# Fitting a minibinder to a CHK kinase-like domain-containing protein

Target, a CHK kinase-like domain-containing protein: MSGLRIPSGLQDITPCWLTRALNGGGRQAGASVRGYSVEAIAEGKGFMSQLFRLRLDYDSGPAELPQTMIVKLPSADPQLRTIFDRLGQNKREVRFYIELASNVLLQTPRGYYCGIDPANGNTVLILEDMSYARQGDSVAGCSLDEARRCIGQLARFQAAWWNSPLLDRYDWMPLKDAEAFVYQEMYAGAWESLVRKAGVGMPPKLRHLGDRLAPEVHRLKTQLSKSPRTIVHGDFRLDNCFFSTSGDCQSVTVIDWEFCGRGRGAYDVATFISETFSPEQRKKEEPGLLHEYHSILEDNGVSGYPFDECLHDYRLSMLEVFVFWIVTGGYCDYEDERAKRYLRNTLERLDAAISDLASTEAVGLQ

Starting binder, 74 residues: SDTRRQRRDDFRRLQNQLRAQFKEAFDDIQDAYDLYQNDPSEESRRLYRQYLFEFIYIVRFWRRLARIRRFAFR

Predicted starting complex, target first:
Amino acid sequence: MSGLRIPSGLQDITPCWLTRALNGGGRQAGASVRGYSVEAIAEGKGFMSQLFRLRLDYDSGPAELPQTMIVKLPSADPQLRTIFDRLGQNKREVRFYIELASNVLLQTPRGYYCGIDPANGNTVLILEDMSYARQGDSVAGCSLDEARRCIGQLARFQAAWWNSPLLDRYDWMPLKDAEAFVYQEMYAGAWESLVRKAGVGMPPKLRHLGDRLAPEVHRLKTQLSKSPRTIVHGDFRLDNCFFSTSGDCQSVTVIDWEFCGRGRGAYDVATFISETFSPEQRKKEEPGLLHEYHSILEDNGVSGYPFDECLHDYRLSMLEVFVFWIVTGGYCDYEDERAKRYLRNTLERLDAAISDLASTEAVGLQ
Amino acid sequence: SDTRRQRRDDFRRLQNQLRAQFKEAFDDIQDAYDLYQNDPSEESRRLYRQYLFEFIYIVRFWRRLARIRRFAFR
Repeated sequence: MSGLRIPSGLQDITPCWLTRALNGGGRQAGASVRGYSVEAIAEGKGFMSQLFRLRLDYDSGPAELPQTMIVKLPSADPQLRTIFDRLGQNKREVRFYIELASNVLLQTPRGYYCGIDPANGNTVLILEDMSYARQGDSVAGCSLDEARRCIGQLARFQAAWWNSPLLDRYDWMPLKDAEAFVYQEMYAGAWESLVRKAGVGMPPKLRHLGDRLAPEVHRLKTQLSKSPRTIVHGDFRLDNCFFSTSGDCQSVTVIDWEFCGRGRGAYDVATFISETFSPEQRKKEEPGLLHEYHSILEDNGVSGYPFDECLHDYRLSMLEVFVFWIVTGGYCDYEDERAKRYLRNTLERLDAAISDLASTEAVGLQ
Repeated sequence: SDTRRQRRDDFRRLQNQLRAQFKEAFDDIQDAYDLYQNDPSEESRRLYRQYLFEFIYIVRFWRRLARIRRFAFR
């Protein structure tokens, strides 16, 4: 419970500060940091967070001290810090590490120090450096084995929080319908922009759906906000997964918890599957993956949630993934080759998935 | 070296786009904030909140896309 001051920038992260931060956590007792060198991964200009890799030099401490760490700070732009603070965006991820990460079954980067200054809203995350592991790539996809590991860890994590009364303590994680008004207001303009950017690449059935989906956005989000609820990562996709092999086990570490929320768990499954597999691979593997997700929920204590309800949630969630793409993706620039491929892949995959699942029937639209 | 040069050029292009979008969005947010401060009402509050949320959702997806492009944002 030290009164350790939350840094406003890297200049406030001195060797003394780090020594106190590491020892205050109790995990690195006896550590003494002499100095560090730094690599700026992201300088925090504009919208971007500041991200640094520190290579530590110790005077003393236990033999297993980390050689490197990741420091994450808010944008260097003071105006953006004010806006993000007013919306609580940077605080959500830090609160996840402070309040939840040690008690969830899903692997996350180790948090050496995580803090929020209540007076000014400044935040800091000092996290495990995941550079030893392979980050996933939504453009490239993954093997079925890797997908099963991700889905399995997700299911175990979500089962532990399934319909838990403790969720009410975490009101800083919104329900899906809490922000529906934003999606409703942005939809038409964002959709028009997305159609224009996709051009001839917009599948005709997906185009027809997008033209008609706006009136259903509130109802869709309300359905995905009803009990039973669990914790939802909110952006559960390969780019947020780090794969490693250590000893006799293969592990997945999940990052980027700034989108976490509360709601129907199948949303994370829909995000993952729709962003990982080509339509042909999804059609082959989807039934097995969804059954495995549901079976693991049951094996970990979830009752009263039949597979038909899970499938219904998944069908609705695929529409919600599309809504997210429309509203948030419609204004983005897709001029570089990887961004073009990502857009093309996503449109093709959503078109096929929504059609194959009859998702429009699930929300009552035909 | 060609791949490295391509990534540097793409990164600069992204930064310029973000800067332009930020400036325009910030001006809208500032105008709505000034309106709300000078004439507080449900309508002016709703407009301010709308611009704030629209801005942050665009930013969230741009950050996501920066990771797809494999730039400094991991």

The target site combines hydrophobic patches, around Phe47, Ile83, Val182 and Phe324, with acidic residues such as Glu179, Glu185, Asp239 and Asp333. The binder has two helices and a short tail, and its starting sequence cannot be placed reliably on the target. All structures and outcomes here are computed predictions, untested by experiment.

Every mutation is in the binder. Each mutant is built from and compared with the running best, and its mutations carry forward only if it takes over that role.

## The two helices

What happens when aspartate 10 changes to glutamate and isoleucine 58 to leucine?

Result: The predicted effect is negative. Both mutations, one in each helix, are conservative. Neither design settles into a dependable pose, so contacts cannot explain the difference.

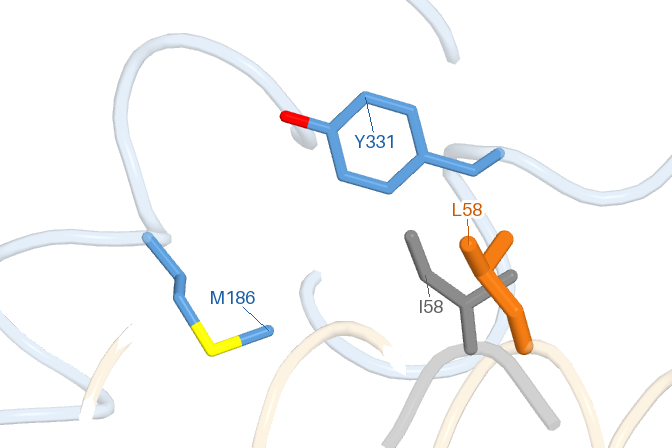
Isoleucine 58 to leucine, with the old side chain gray, the new one orange, and target Met186 and Tyr331 blue. These views use one predicted model apiece and draw its polar contacts as dashes; a bond that most other predictions lack is treated as absent in the text.

How does phenylalanine 22 to valine, in the first helix, fare?

Result: Predicted affinity increases greatly, and this mutant becomes the running best. The binder now has a defined pose, with Val22 against target Phe47 and Leu80. A compact hydrophobic side chain may fit where the ring is too bulky, though there is no reliable earlier pose to confirm a clash.

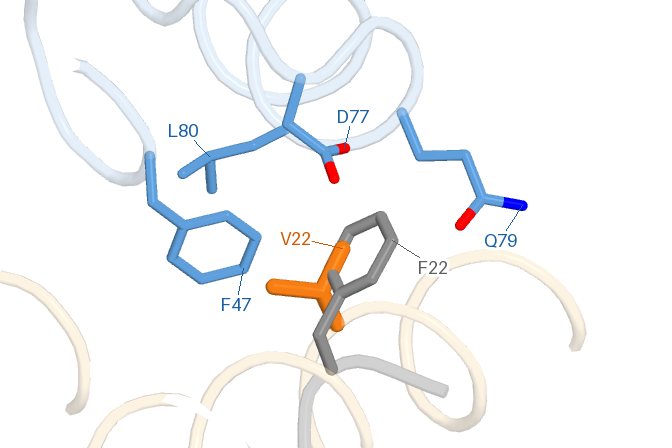
Phenylalanine 22 to valine, near target Phe47, Asp77, Gln79 and Leu80.

What follows from combining glutamine 15 to aspartate, glutamine 50 to phenylalanine, phenylalanine 53 to tyrosine and glutamate 54 to arginine?

Result: The predicted effect is positive, and all four carry forward. On the second helix, Gln50 meets only target Glu185, while Phe50 also covers Val182 and Met186. Positions 53 and 54 keep their partners, 15 stays peripheral, and binder Arg46 gains a salt bridge to target Glu185. Extra hydrophobic burial is a plausible cause, but no mutation is isolated.

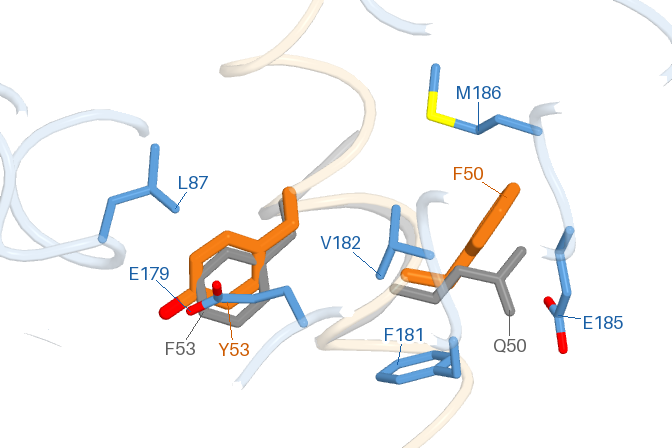
Glutamine 50 to phenylalanine and phenylalanine 53 to tyrosine, near target Leu87, Val182, Glu185 and Met186.

What about leucine 18 to asparagine, arginine 19 to tyrosine, leucine 52 to valine and phenylalanine 55 to asparagine?

Result: Predicted affinity decreases sharply. Position 18 loses target Met48, 52 loses Arg86, and 55 gives up Leu80 and Ile83. New polar contacts, including a hydrogen bond from binder Tyr19 to target Asp77, apparently cannot repay the lost hydrophobic packing.

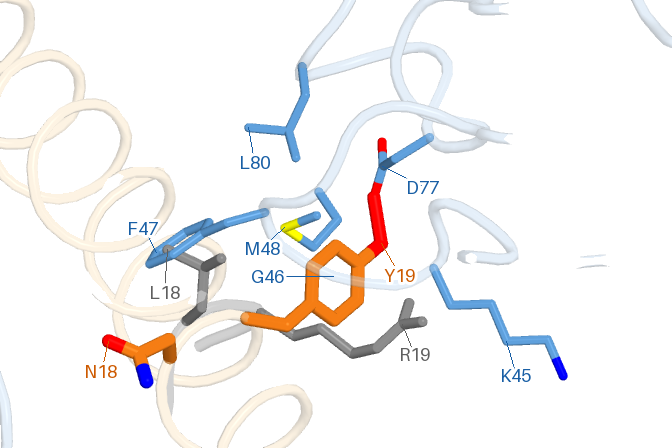
Arginine 19 to tyrosine and leucine 18 to asparagine, near target Phe47, Met48, Asp77 and Leu80.

## Along the second helix

How does the binder respond to aspartate 2 to glutamine with tyrosine 53 to phenylalanine?

Result: Predicted affinity increases, giving a new running best. Position 2 has no lasting target contact, and either ring at 53 lies against target Leu87, Glu179 and Val182. Binder Gln21 gains a hydrogen bond to the backbone of target Tyr331. Dropping the hydroxyl may suit this partly hydrophobic patch, but the contacts do not settle the cause.

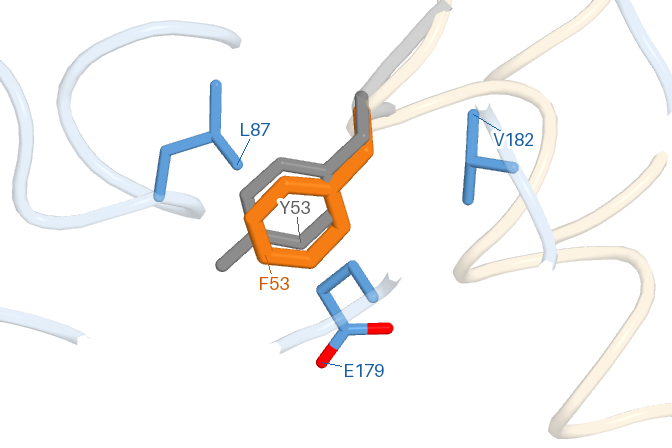
Tyrosine 53 to phenylalanine, near target Leu87, Glu179 and Val182.

What does arginine 49 to leucine do?

Result: Its predicted effect is negative. A salt bridge to target Glu179 gives way to packing against Glu179 and Val182, suggesting that charge pairing is worth more here than nonpolar contact.

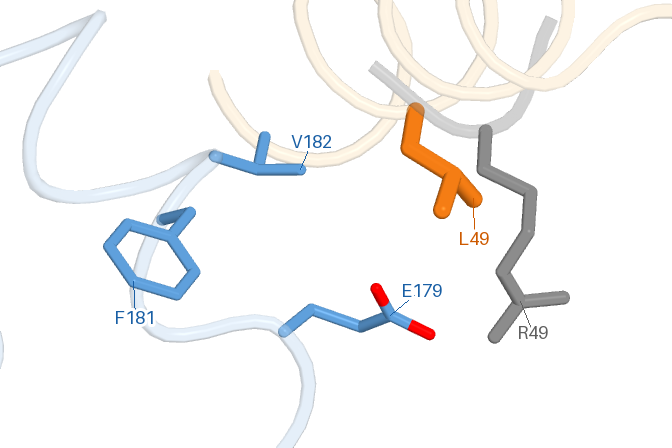
Arginine 49 to leucine, near target Glu179, Phe181 and Val182.

What is the effect of isoleucine 68 to leucine?

Result: Predicted affinity is essentially unchanged, so Ile68 stays. Both isomers rest on target Tyr342 and keep a backbone hydrogen bond to Arg338. Leucine's added packing on Arg338 brings no evident benefit.

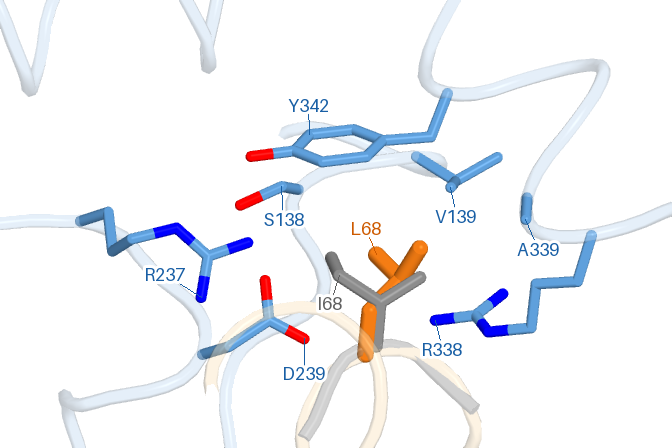
Isoleucine 68 to leucine, near target Arg338, Ala339 and Tyr342.

How do arginine 60 to threonine and leucine 65 to valine fare together?

Result: Predicted affinity decreases. Position 60 keeps target Phe259 but loses Phe324 and a hydrogen bond to the Gly234 backbone, while 65 loses target Tyr334. Both replacements probably lack reach, though their shares cannot be separated.

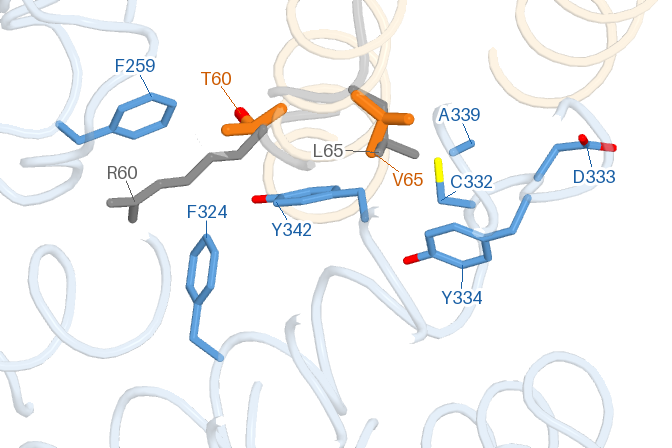
Leucine 65 to valine and arginine 60 to threonine, near target Phe259, Phe324, Tyr334 and Tyr342.

What comes of arginine 13 to glycine, phenylalanine 53 to tyrosine, arginine 54 to serine and arginine 69 to glycine?

Result: The predicted effect is strongly negative. Salt bridges from binder Arg13 and Arg69 to target Asp333 and Asp336 disappear, as does the one between binder Arg49 and target Glu179. Positions 53 and 54 retain their partners. Lost charge pairing likely contributes, and glycine may also destabilize the helices.

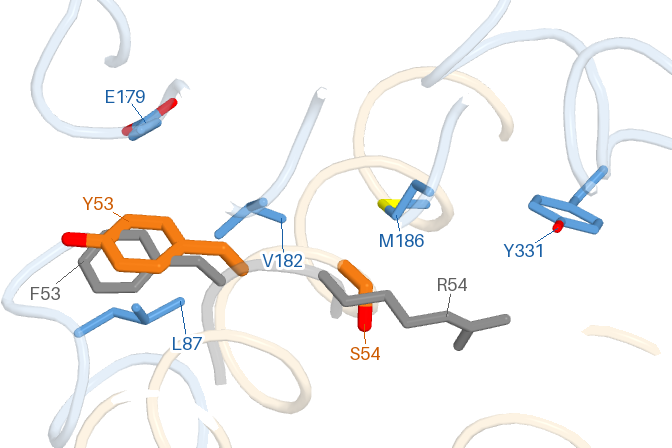
Phenylalanine 53 to tyrosine and arginine 54 to serine, near target Leu87, Glu179, Val182 and Met186.

## The first helix and its neighbors

What happens with phenylalanine 11 to leucine?

Result: Predicted affinity decreases. The ring lies against target Glu43 and Gly44, whereas leucine finds no steady partner, and binder Phe71 also loses Glu43. A broad aromatic face seems better able to reach this loop.

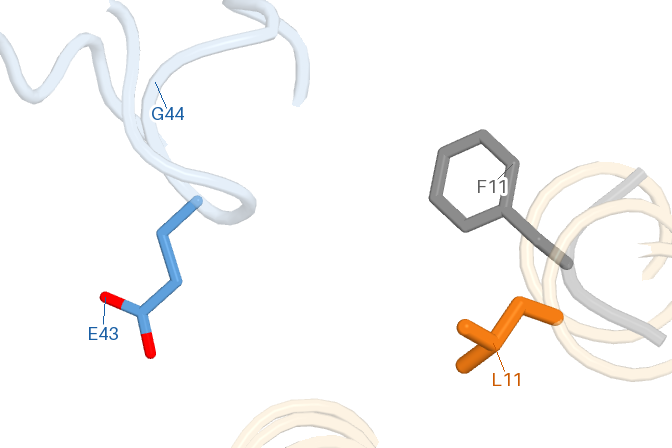
Phenylalanine 11 to leucine, near target Glu43 and Gly44.

What if leucine 18 to isoleucine and isoleucine 29 to leucine accompany tryptophan 62 to tyrosine and arginine 64 to tryptophan?

Result: The combined predicted effect is negative. The pose shifts, and positions 18 and 29 now only graze target Met48 and Ile83. Binder Tyr62 and Trp64 form new hydrogen bonds, but Arg64's salt bridges to target Asp235 and Glu275 are gone. Looser packing and lost charge could both be responsible.

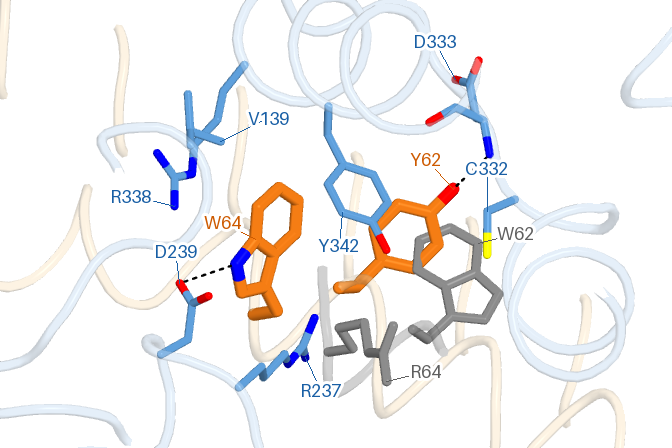
Arginine 64 to tryptophan and tryptophan 62 to tyrosine, near target Arg237, Asp239, Asp333 and Tyr342.

How does phenylalanine 26 to alanine fare?

Result: Predicted affinity decreases. Phenylalanine spans target Gln79 and Ile83, while alanine reaches only Gln79. The binder also shifts, so the ring may help hold the first helix in place.

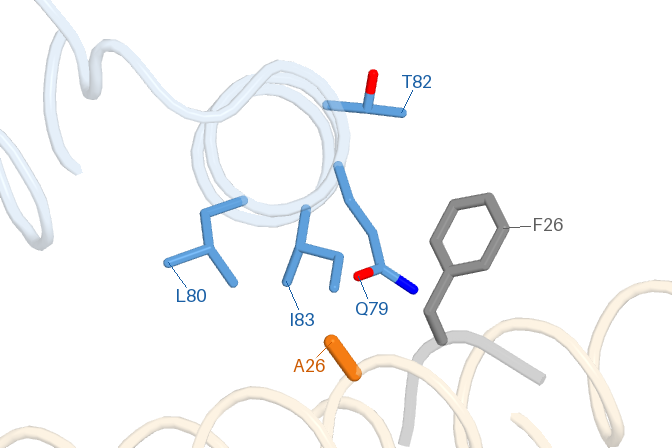
Phenylalanine 26 to alanine, near target Gln79 and Ile83.

What do arginine 4 to tyrosine and aspartate 15 to glutamate do?

Result: The predicted effect is about neutral, and neither is kept. Position 4 has no steady target contact, and either acid at 15 merely brushes target Gly44, so there is presumably little to gain or lose.

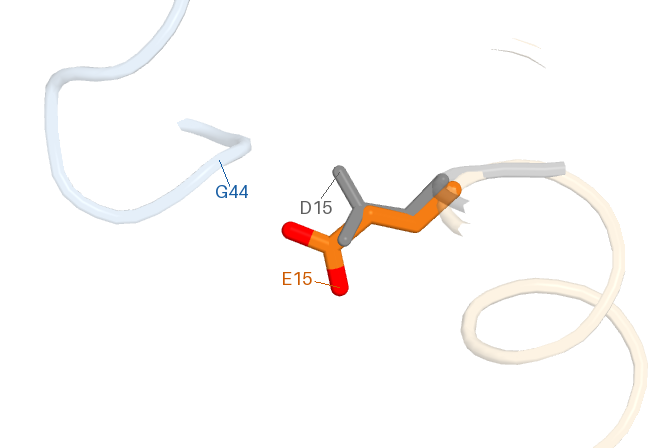
Aspartate 15 to glutamate, near target Gly44.

## The second helix and the tail

What follows from arginine 46 to aspartate?

Result: The predicted effect is negative. Arginine rests against target Phe181 and pairs with Glu185, and aspartate does neither. It is shorter, and the nearby glutamate may repel it.

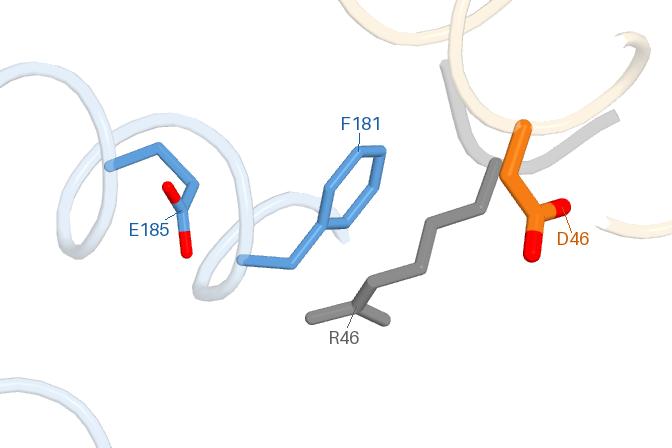
Arginine 46 to aspartate, near target Phe181 and Glu185.

What about arginine 54 to lysine with arginine 70 to leucine?

Result: Predicted affinity decreases steeply. Binder Lys54 keeps target Met186 and adds Tyr331. In the tail, position 70 abandons salt bridges to target Asp137 and Asp239 and a hydrogen bond to the Gly136 backbone, settling on Ala42 and Glu43. That loss is the likelier cause, although neither mutation is tested alone.

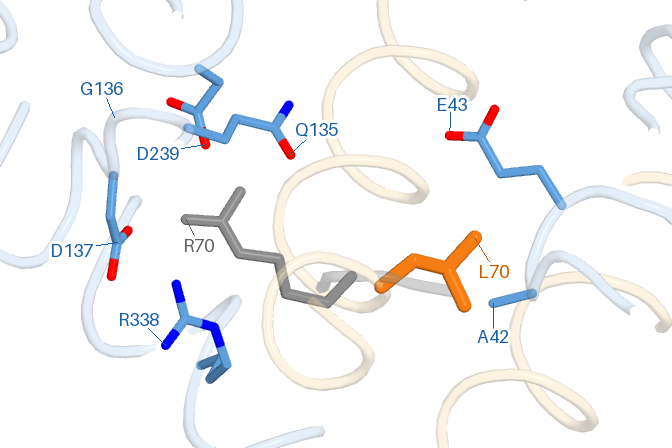
Arginine 70 to leucine, near target Ala42, Glu43, Gly136, Asp137 and Asp239.

How does the binder respond to phenylalanine 61 to leucine?

Result: Predicted affinity holds roughly steady, and Phe61 stays. Leucine loses target Tyr334 but still contacts Phe324, Trp325, Thr328, Gly329 and Cys332. This pocket appears to accept a sizeable hydrophobic side chain without requiring a ring.

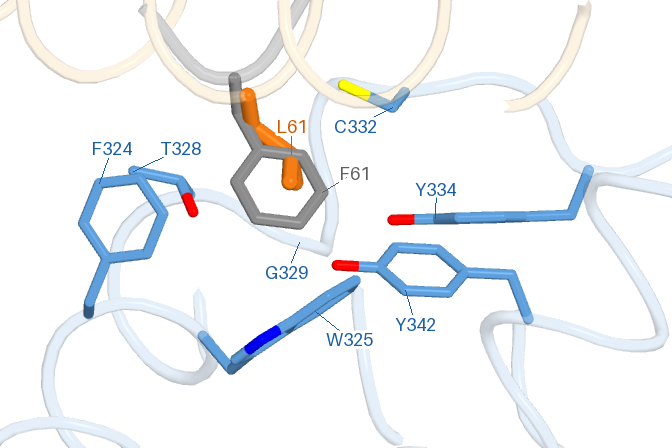
Phenylalanine 61 to leucine, near target Phe324, Trp325, Cys332 and Tyr334.

What happens when phenylalanine 26 to alanine is paired with isoleucine 68 to valine?

Result: The predicted effect is negative. Again the pose shifts and position 26 loses target Ile83. Binder Val68 touches target Arg338 and Tyr342 but lacks the backbone hydrogen bond. Since Ala26 alone is unfavorable, valine's own effect remains unclear.

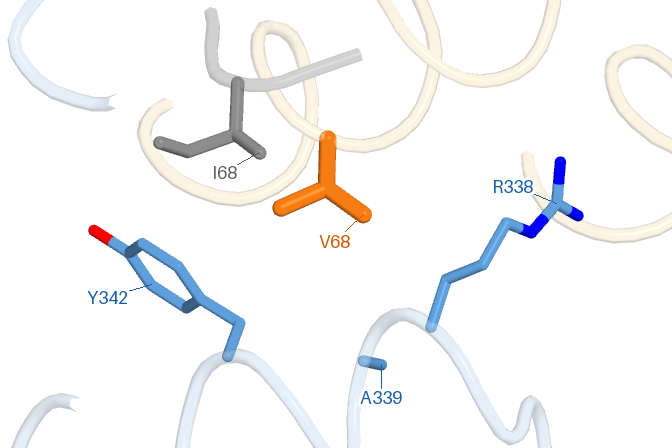
Isoleucine 68 to valine, with the old binder laid onto the new pose, near target Arg338, Ala339 and Tyr342.

## The whole interface

The best design overall: SQTRRQRRDDFRRLDNQLRAQVKEAFDDIQDAYDLYQNDPSEESRRLYRFYLFRFIYIVRFWRRLARIRRFAFR

It carries aspartate 2 to glutamine, glutamine 15 to aspartate, phenylalanine 22 to valine, glutamine 50 to phenylalanine and glutamate 54 to arginine, with position 53 back to phenylalanine. Its modelled interface is confident, and its predicted affinity is far above that of the start.

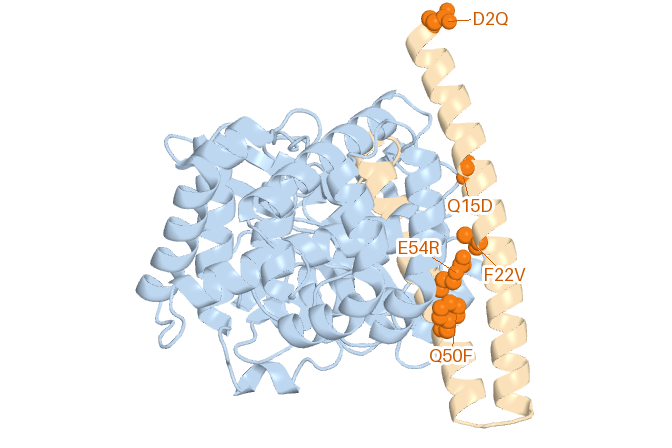
The final complex, with the target pale blue, the binder pale orange and side chains that differ from the start as orange spheres.

The predictions favor hydrophobic side chains sized to each patch. At binder position 22, that means compact valine against target Phe47 and Leu80. Phenylalanine is preferred at 11 and 26, while 61 accepts phenylalanine or leucine and 68 isoleucine or leucine. Combined mutants suggest, less firmly, phenylalanine at 50, 53 and 55 and leucine at 18 and 65.

They also favor arginines facing the target's acids, most clearly binder Arg46 and Arg49 opposite target Glu185 and Glu179, and probably those at 13, 64, 69 and 70, with binder Arg60 reaching the target backbone. The changes to avoid are restoring the bulky ring at 22, trimming the rings at 11 and 26, making hydrophobic contact positions polar, and trading salt bridges for nonpolar packing.